User: My target is a bacterial stress-response A/B barrel domain-containing protein: MDKPLLRHVVLLKFKDESSPEDIQKVEEAFIALKDKISLIKDFEWGTNNSPEGLNKGLTHCFFVTFESEKDRDDYLPHPAHKEFVDLLLPHLDDVTVVDYWAK

My starting antibody Fv: VH: EVQLVQSGAEVKKPGESLKISCKGSGYGFKFFFIGWVRQMPGKGLEWMGIINMLNLGTRYSPSFQGQVTISADKSITTAYLQWSSLKASDTAMYYCARARVFGSVIEVELWGQGTLVTVSS VL: DIVMTQTPLSSPVTLGQPASISCRSSQSLEHVGDVSFLSWLQQRPGQPPRLLIYEASNRASGVPDRFSGSGAGTDFTLKISRVEAEDVGVYYCMQNLQHPLTFGGGTKVEIK

Structure prediction before any mutation:
């Protein structure tokens, strides 16, 4: 239970012209990756409700956990992940990614 | 749809500088990478390097490191390949290519039409 | 750098007959899910390269089913089941497992 975990945190902003339906399809596709890619140890997500004006317009957080850098590196070119990226990119306005070892 | 349009053919003399361009059109260009490929007359394809259109970070094939400069202007979705001092051996067709990067894996999706560079005295 | 070795250098073929092109890599191109990151490109005379096959065996969009790719690890094959006049050109294998991308030397397919 004390082994270190690698966090892969993805913060997104969608284009203003993307419909709520388009955004929901992207959300559902990201969530579905946990069931398609066994490398994902844990997954959590939510919409940004920070009140301090420091969110930089990023509206969504997707928080993926891996057991190793190798698992993260294998996840990235996984066919299911690439299909998700194809769905995401037409709607993506901005993204920030933070990868770190949990301390 | 997504296209890559390269600048026109160039005829130059040794020692001159040159900057050729590759302009992307369509959606999402800033979240992709642009690679450059050389094809010398009658020869095969050679990977030169790649640029991240979001953060402008570059990687070069070892034989091209220090020989050319890859850059971009993301405000106009354009990548560049640049020589400070051309040599006759730089005579070639130069292609840009749009790529996605997934860790170490680089997937080339789309090719520009090419820019012919002729360097002769 | 991963060295790609392609044979034959030239493949003259009778119209309607098959063609087969071989590619070998200096190290395994396998990655997650037993996927091999090997692409096949077609370059018709006077044209830019065009993606035919990705991940060793998947046809790119719009590529006719007479083109097929096979192989894994270090040995790969592109087959054209029935060569047509429009298939004339140079074919390259390319590894896209890691930077720098590297290409086979090319195989010229021509009608004899």
């Amino acid at each position: 239970m004390d082994k270190p975990l690698l966090r892969h945190v993805v913060l997104l902003k969608f284009k203003d012209e993307s419909s709520p339906e388009d955004i929901q399809k992207v959300e559902e596709a990201f969530i579905a990756l946990k069931d398609k890619i066994s490398l994902i140890k844990d997954f959590e997500w939510g919409t940004n409700n920070s009140p301090e004006g420091l969110n930089k317009g990023l509206t969504h957080c997707f928080f993926v956990t891996f057991e190793s850098e190798k698992d993260r590196d294998d996840y990235l070119p996984h066919p299911a992940h690439k299909e998700f990226v194809d769905l995401l990119l037409p709607h993506l306005d901005d993204v920030t990614v933070v990868d770190y070892w949990a301390k | 749809e997504v296209q890559l349009v390269q600048s026109g053919a160039e005829v130059k003399k040794p020692g001159e500088s040159l900057k050729i361009s590759c302009k992307g059109s369509g959606y999402g260009f800033k979240f992709f990478f642009i690679g450059w490929v050389r094809q010398m007359p009658g020869k095969g394809l050679e990977w030169m390097g790649i640029i991240n259109m979001l953060n402008l970070g570059t990687r070069y094939s070892p034989s091209f490191q220090g020989q050319v400069t890859i850059s971009a202007d993301k405000s106009i979705t354009t990548a560049y390949l640049q020589w400070s001092s051309l040599k006759a051996s730089d005579t070639a067709m130069y292609y840009c290519a749009r790529a996605r990067v997934f860790g170490s894996v680089i997937e080339v999706e789309l090719w520009g039409q090419g820019t012919l560079v002729t360097v002769s005295s | 750098d991963i060295v790609m070795t392609q044979t034959p250098l030239s493949s003259p073929v009778t119209l309607g007959q098959p063609a087969s092109i071989s590619c070998r890599s200096s190290q395994s191109l396998e990655h997650v899910g037993d996927v091999s990151f090997l692409s096949w490109l077609q370059q018709r005379p006077g044209q830019p390269p065009r993606l035919l096959i990705y991940e060793a065996s998947n046809r790119a969009s719009g590529v006719p089913d007479r083109f097929s790719g096979s192989g894994a690890g270090t040995d790969f094959t592109l087959k054209i089941s029935r060569v047509e006049a429009e298939d004339v050109g140079v074919y390259y294998c390319m590894q896209n497992l890691q930077h720098p991308l590297t290409f086979g030397g090319g195989t010229k397919v021509e009608i004899k």

How does it sit?

Expert: Mostly against a helical stretch. Numbering is sequential along each chain, and residues without VH or VL are the target's. VH Tyr27 and VH Phe32 cover Leu89, while VH Phe31 reaches the neighbouring strand. VH Phe102 lies across Leu76, Pro77, His81, Lys82 and Val85. VH Arg100 forms a salt bridge with Asp86, and VH Glu107 and VL Glu55 pair with Lys82. The first VL binding loop meets Asp74, Pro77 and His78.

All structures and binding effects here are computed from a model's assessment of the interface, not measured.

User: What does the trial VH Glu109Lys + VL Val32Ser do?

Expert: VH Glu109 has no stable target contact; VL Val32 touches Asp74, Pro77 and His78. Computed binding goes up, making this the template, the running best that receives further edits. The serine hydrogen-bonds to Asp74 and VL Phe37 gains Pro77, while the lysine finds no steady partner. The hydrogen bond may help, but neither edit is isolated.

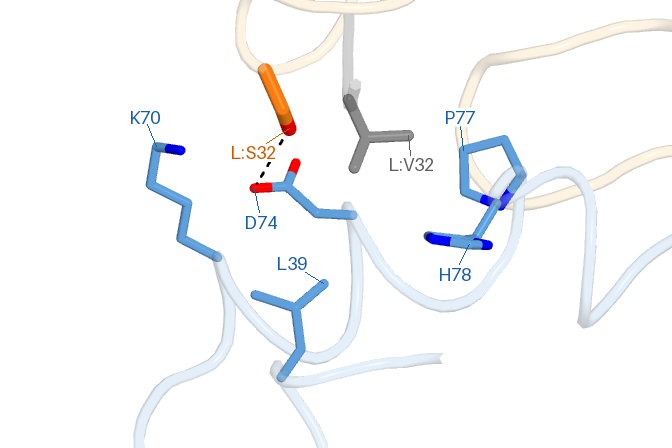
VL Val32Ser near Asp74, Pro77 and His78, with the old side chain gray, the new orange and target residues blue. Here and below, any dashes link polar atoms that lie close in one sampled model; the discussion ignores those that don't recur across predictions.

User: And VH Phe31Leu + VH Phe102Met?

Expert: VH Phe31 touches Leu89, Leu92, Asp94 and Val95; VH Phe102 spans its patch between Leu76 and Val85. The variant ranks lower. Leucine keeps only Leu92, and methionine misses His81 and Val85, suggesting that broad rings cover these surfaces better.

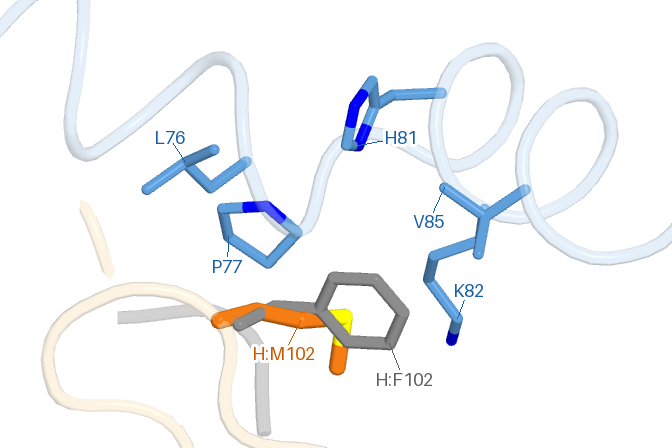
VH Phe102Met beside Leu76, His81 and Val85.

User: What about VH Tyr27Gln + VH Glu107Leu?

Expert: The tyrosine rests on Leu89 and Pro90, and the glutamate pairs with Lys82. The predicted effect is negative. Glutamine hydrogen-bonds to Lys15 instead, leucine touches Lys82 without balancing its charge, and VH Phe31 loses Asp94. The new bond probably cannot repay those losses.

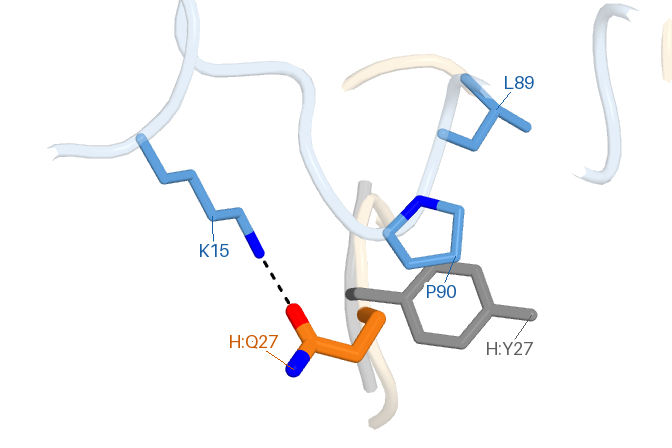
VH Tyr27Gln with Lys15, Leu89 and Pro90.

User: VH Phe102Gly + VH Glu107Asp?

Expert: The ring covers the helical patch, and the glutamate bridges to Lys82. Computed binding goes down sharply. The antibody cannot be placed reliably, so its new contacts are unknown. Removing so much hydrophobic surface is a plausible cause.

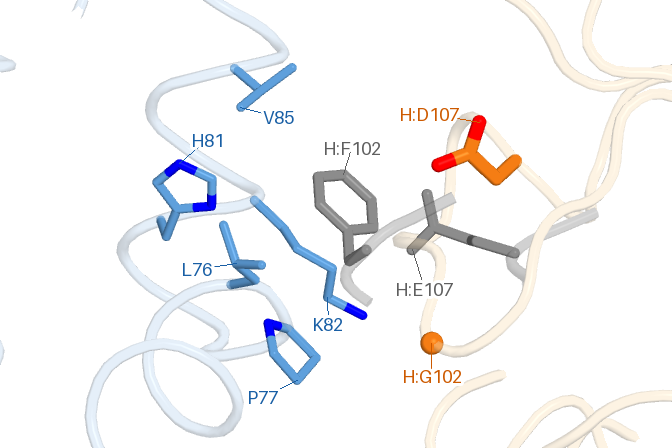
VH Phe102Gly + VH Glu107Asp laid onto the template's pose, near Leu76, His81 and Lys82.

User: How does VH Gly103Ala + VL His31Lys fare?

Expert: The glycine grazes Leu76; the histidine touches Asp73 and Pro77 and hydrogen-bonds to Asp74. This pair ranks higher and becomes the template. Alanine fits against Asp73 and Leu76, lysine forms a salt bridge with Asp74 while keeping Pro77, and VL Ser32 bonds to Asp74's backbone. Both a filled gap and complementary charge may contribute.

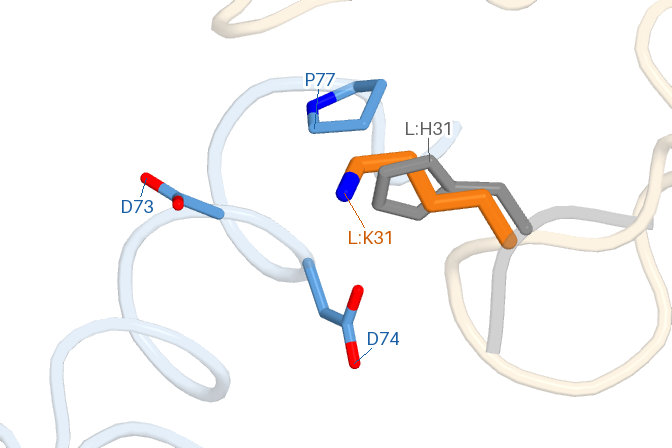
VL His31Lys beside Asp73, Asp74 and Pro77.

User: And VH Tyr27Phe + VH Val105Leu?

Expert: The tyrosine lies on Leu89 and Pro90, the valine on Pro77. The predicted effect is strongly negative. Leucine keeps Pro77, but phenylalanine has no lasting contact. VH Phe102 loses His81, and the VL salt bridge and backbone bond to Asp74 disappear. These conservative edits may shift the whole fit.

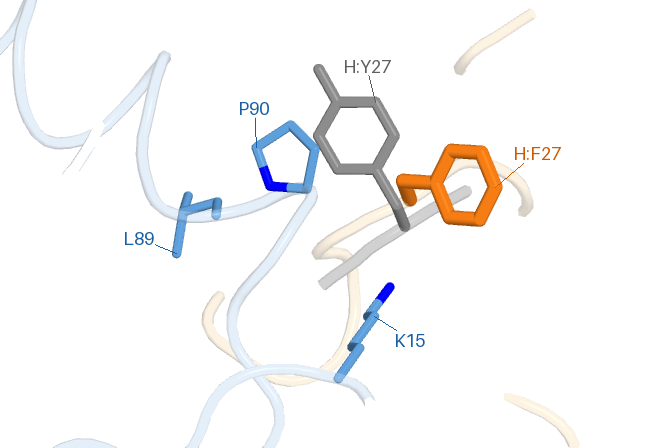
VH Tyr27Phe near Lys15, Leu89 and Pro90.

User: VL Ser32Asp + VL Glu55Gly?

Expert: The serine bonds to Asp74's backbone, and the glutamate pairs with Lys82. The variant ranks far lower, with no dependable binding arrangement. An acid beside Asp74 could be repelled, and glycine cannot supply a salt bridge.

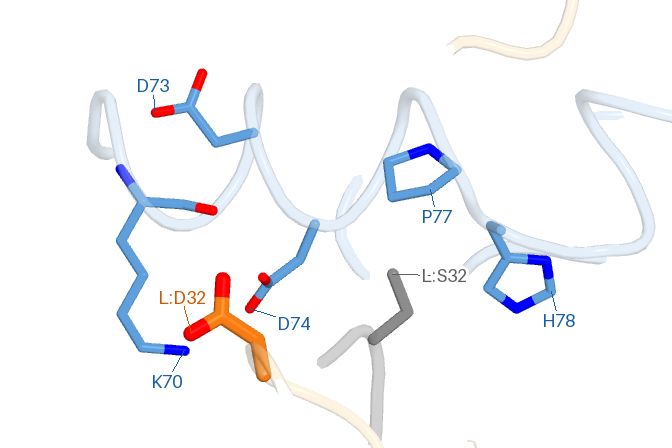
VL Ser32Asp laid onto the template's pose, near Asp73 and Asp74.

User: What happens with VH Phe32Gly + VH Ala103Val?

Expert: The phenylalanine touches Leu89; the alanine meets Asp73 and Leu76. Computed binding goes down steeply. Valine keeps alanine's partners, but glycine holds nothing steadily, VH Phe31 also loses Leu89, and VL Phe37 leaves Pro77. Uncovering Leu89 probably hurts, though valine's bulk might too.

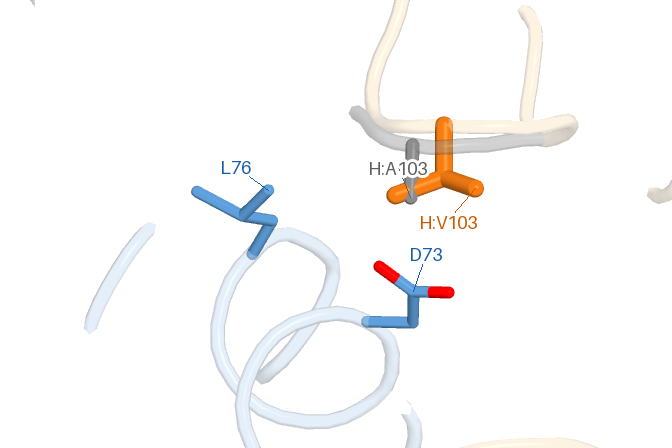
VH Ala103Val with Asp73 and Leu76.

User: VH Phe31Trp + VH Val105Ile?

Expert: The phenylalanine now contacts Leu89, Leu92 and Val95, and the valine Pro77. This ranks lower. Tryptophan adds Asp93 and Asp94 and isoleucine retains Pro77, but VH Tyr27 loses Leu89. Extra bulk may displace a neighbour, so more contact need not mean a better fit.

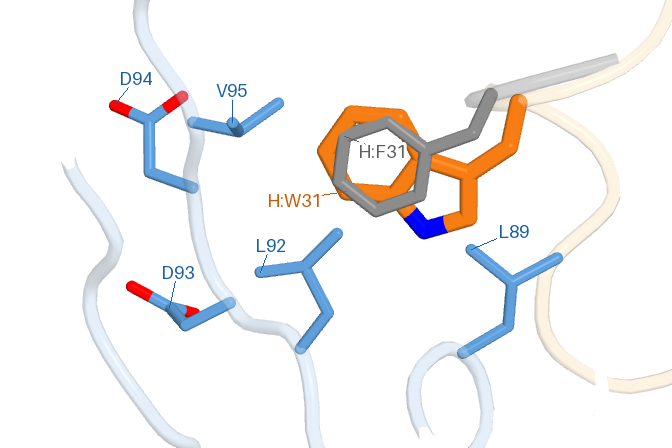
VH Phe31Trp beside Leu89, Asp93, Asp94 and Val95.

User: And VL Ser32Val + VL Gly33Glu?

Expert: The serine holds Asp74's backbone; the glycine has no regular partner. The predicted effect is positive, and both edits enter the template. The restored valine touches Asp74, Pro77 and His78, and glutamate also lies against His78. Wider coverage plausibly outweighs the lost hydrogen bond. Since serine was part of an earlier gain, the preference here may depend on accompanying edits.

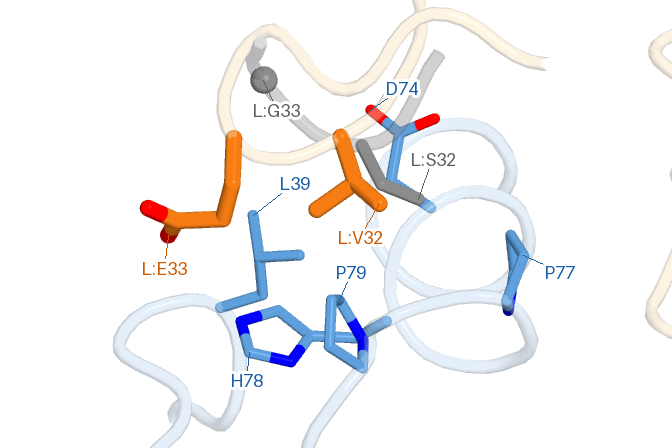
VL Ser32Val + VL Gly33Glu near Asp74, Pro77 and His78.

User: What about VH Phe31Met + VH Glu107Tyr?

Expert: The ring covers Leu89, Leu92 and Val95, and the acid pairs with Lys82. Computed binding goes far down. Methionine keeps only Val95. Tyrosine touches Lys82, which also loses its bridge to VL Glu55 and has the positive VH Arg100 nearby. Lost packing and unbalanced charge seem to outweigh VH Phe102 gaining Val85 and VL Glu33 hydrogen-bonding to His78.

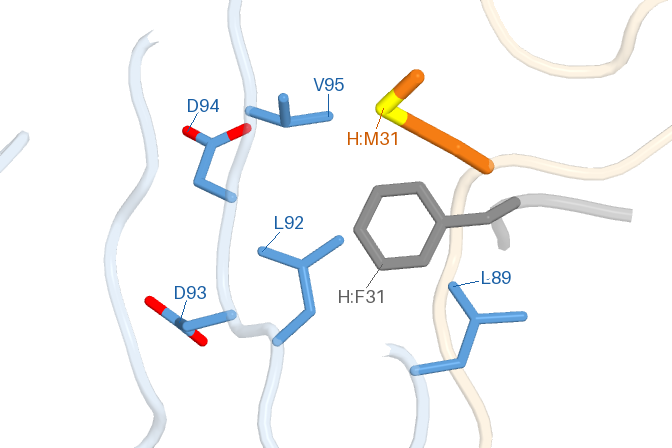
VH Phe31Met with Leu89, Leu92 and Val95.

User: VH Glu107Asp + VL Val32Ser?

Expert: The glutamate bridges to Lys82; the valine meets Asp74, Pro77 and His78. This ranks much lower. Aspartate makes no stable contact, and serine touches only Asp74. VH Arg100 meets Lys82, while VH Phe102 slides from Leu76, Pro77 and His81 to Val85 and Leu89. Weaker anchoring may let the loop drift.

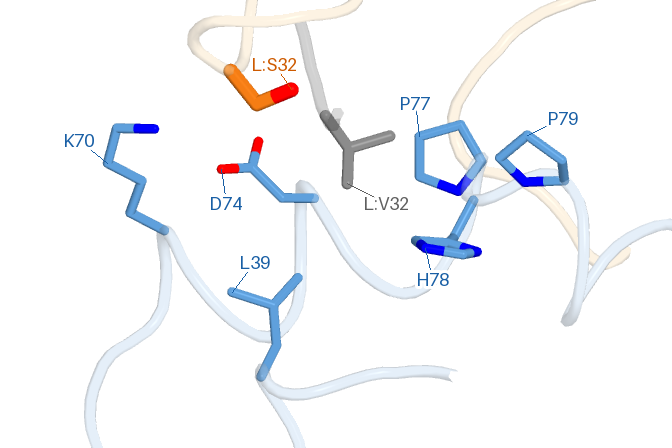
VL Val32Ser beside Asp74, Pro77 and His78.

User: And VH Phe32Met + VH Glu107Asp?

Expert: The old residues contact Leu89 and Lys82, respectively. Computed binding is essentially unchanged, and the template stays. Methionine only brushes Leu89, but aspartate keeps the salt bridge here. The shorter acid apparently can serve when its surroundings let it reach.

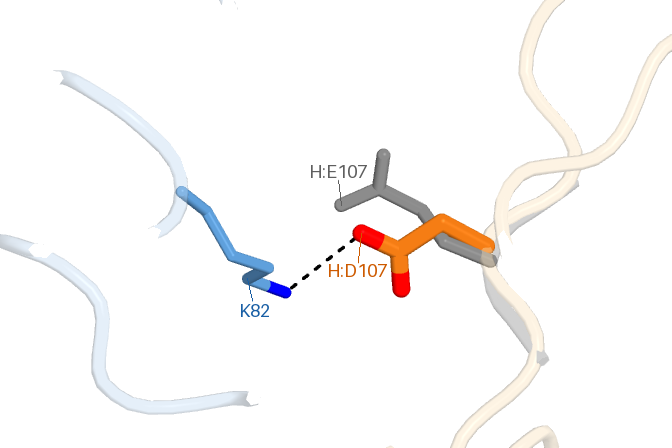
VH Glu107Asp with Lys82.

User: VL Glu33Leu + VL Val35Phe?

Expert: The glutamate rests on His78, the valine on Pro79. The predicted effect is large and negative. No trustworthy placement emerges, so contacts cannot explain it; crowding near Pro79 is only a guess.

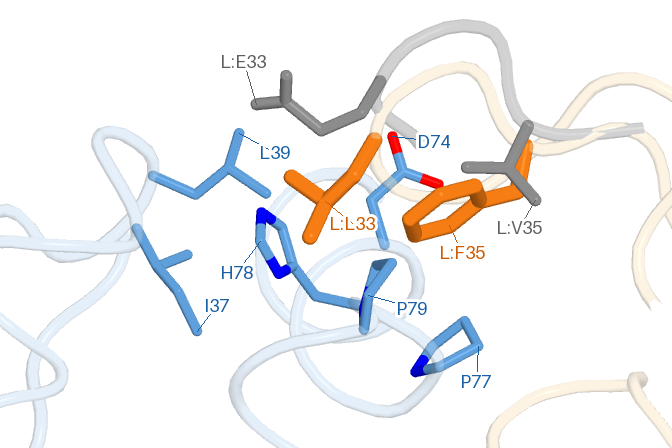
VL Glu33Leu + VL Val35Phe laid onto the template's pose, near His78 and Pro79.

User: How about VL Lys31Val + VL Glu33Thr?

Expert: The lysine pairs with Asp74 and touches Pro77; the glutamate meets His78. Computed binding goes down. Threonine keeps His78, but the new valine has no steady partner, and VL Val32 loses Pro77 and His78. Losing the salt bridge probably loosens this loop.

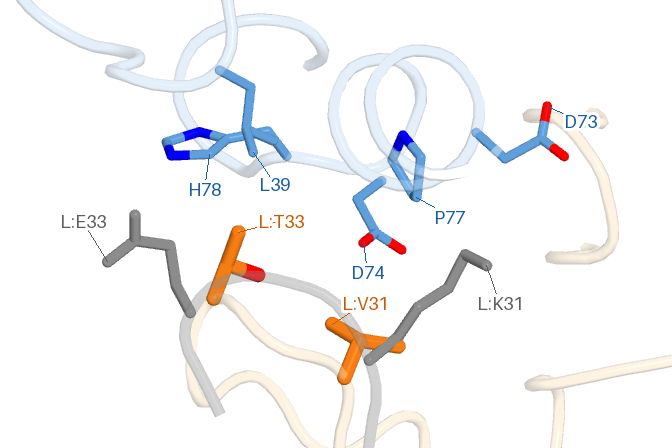
VL Lys31Val + VL Glu33Thr beside Asp74, Pro77 and His78.

User: VH Phe102Ser + VH Ala103Asn?

Expert: The ring contacts Leu76, Pro77, His81 and Lys82, and the alanine Asp73 and Leu76. The pair ranks far lower. Asparagine keeps alanine's partners, but serine reaches only Leu76 and Pro77. New packing of VH Arg100 against Val85 and VH Glu107 against Lys82 apparently cannot replace the ring.

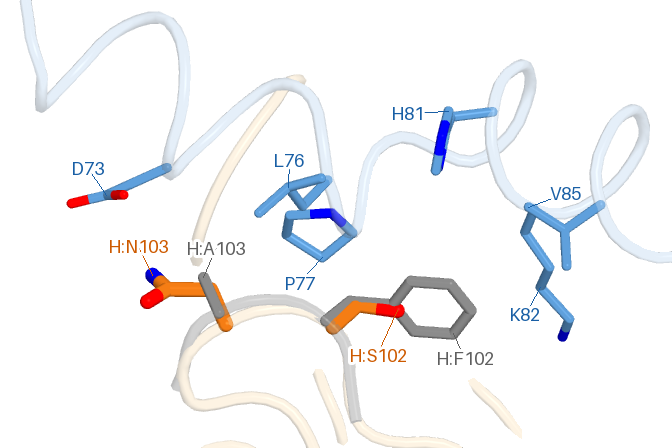
VH Phe102Ser + VH Ala103Asn near Asp73, Leu76, His81 and Lys82.

User: Which design ranks highest overall?

Expert: The template carrying VH Gly103Ala + VH Glu109Lys + VL His31Lys + VL Gly33Glu. It ranks far higher than the start, with a confidently predicted interface.

Its sequences: VH: EVQLVQSGAEVKKPGESLKISCKGSGYGFKFFFIGWVRQMPGKGLEWMGIINMLNLGTRYSPSFQGQVTISADKSITTAYLQWSSLKASDTAMYYCARARVFASVIEVKLWGQGTLVTVSS VL: DIVMTQTPLSSPVTLGQPASISCRSSQSLEKVEDVSFLSWLQQRPGQPPRLLIYEASNRASGVPDRFSGSGAGTDFTLKISRVEAEDVGVYYCMQNLQHPLTFGGGTKVEIK

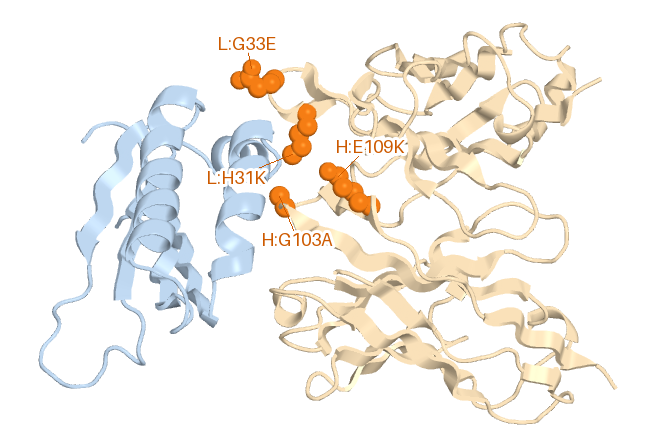
The whole complex, target pale blue and binder pale orange, with side chains that differ from the start as orange spheres.

User: What does this target want from a binder?

Expert: Because edits came in pairs, single-position preferences are inferences. The predictions favor aromatic cover on two patches: VH Tyr27 and VH Phe31 around Leu89, and VH Phe102 across Leu76, Pro77 and His81. VH position 32 seems to accept phenylalanine or methionine. Compact VH Ala103, VH Val105, VL Val32 and VL Val35 fill in around them, with VL Glu33 against His78.

They also favor matched charges: VL Lys31 at Asp74, VH Arg100 (never varied) at Asp86, and acids at VH position 107 and VL position 55 facing Lys82. They disfavor shrinking VH Phe31 or VH Phe102, replacing VH Tyr27, enlarging the compact residues, leaving Lys82 without its acids, and placing an acid at VL position 32 beside Asp74.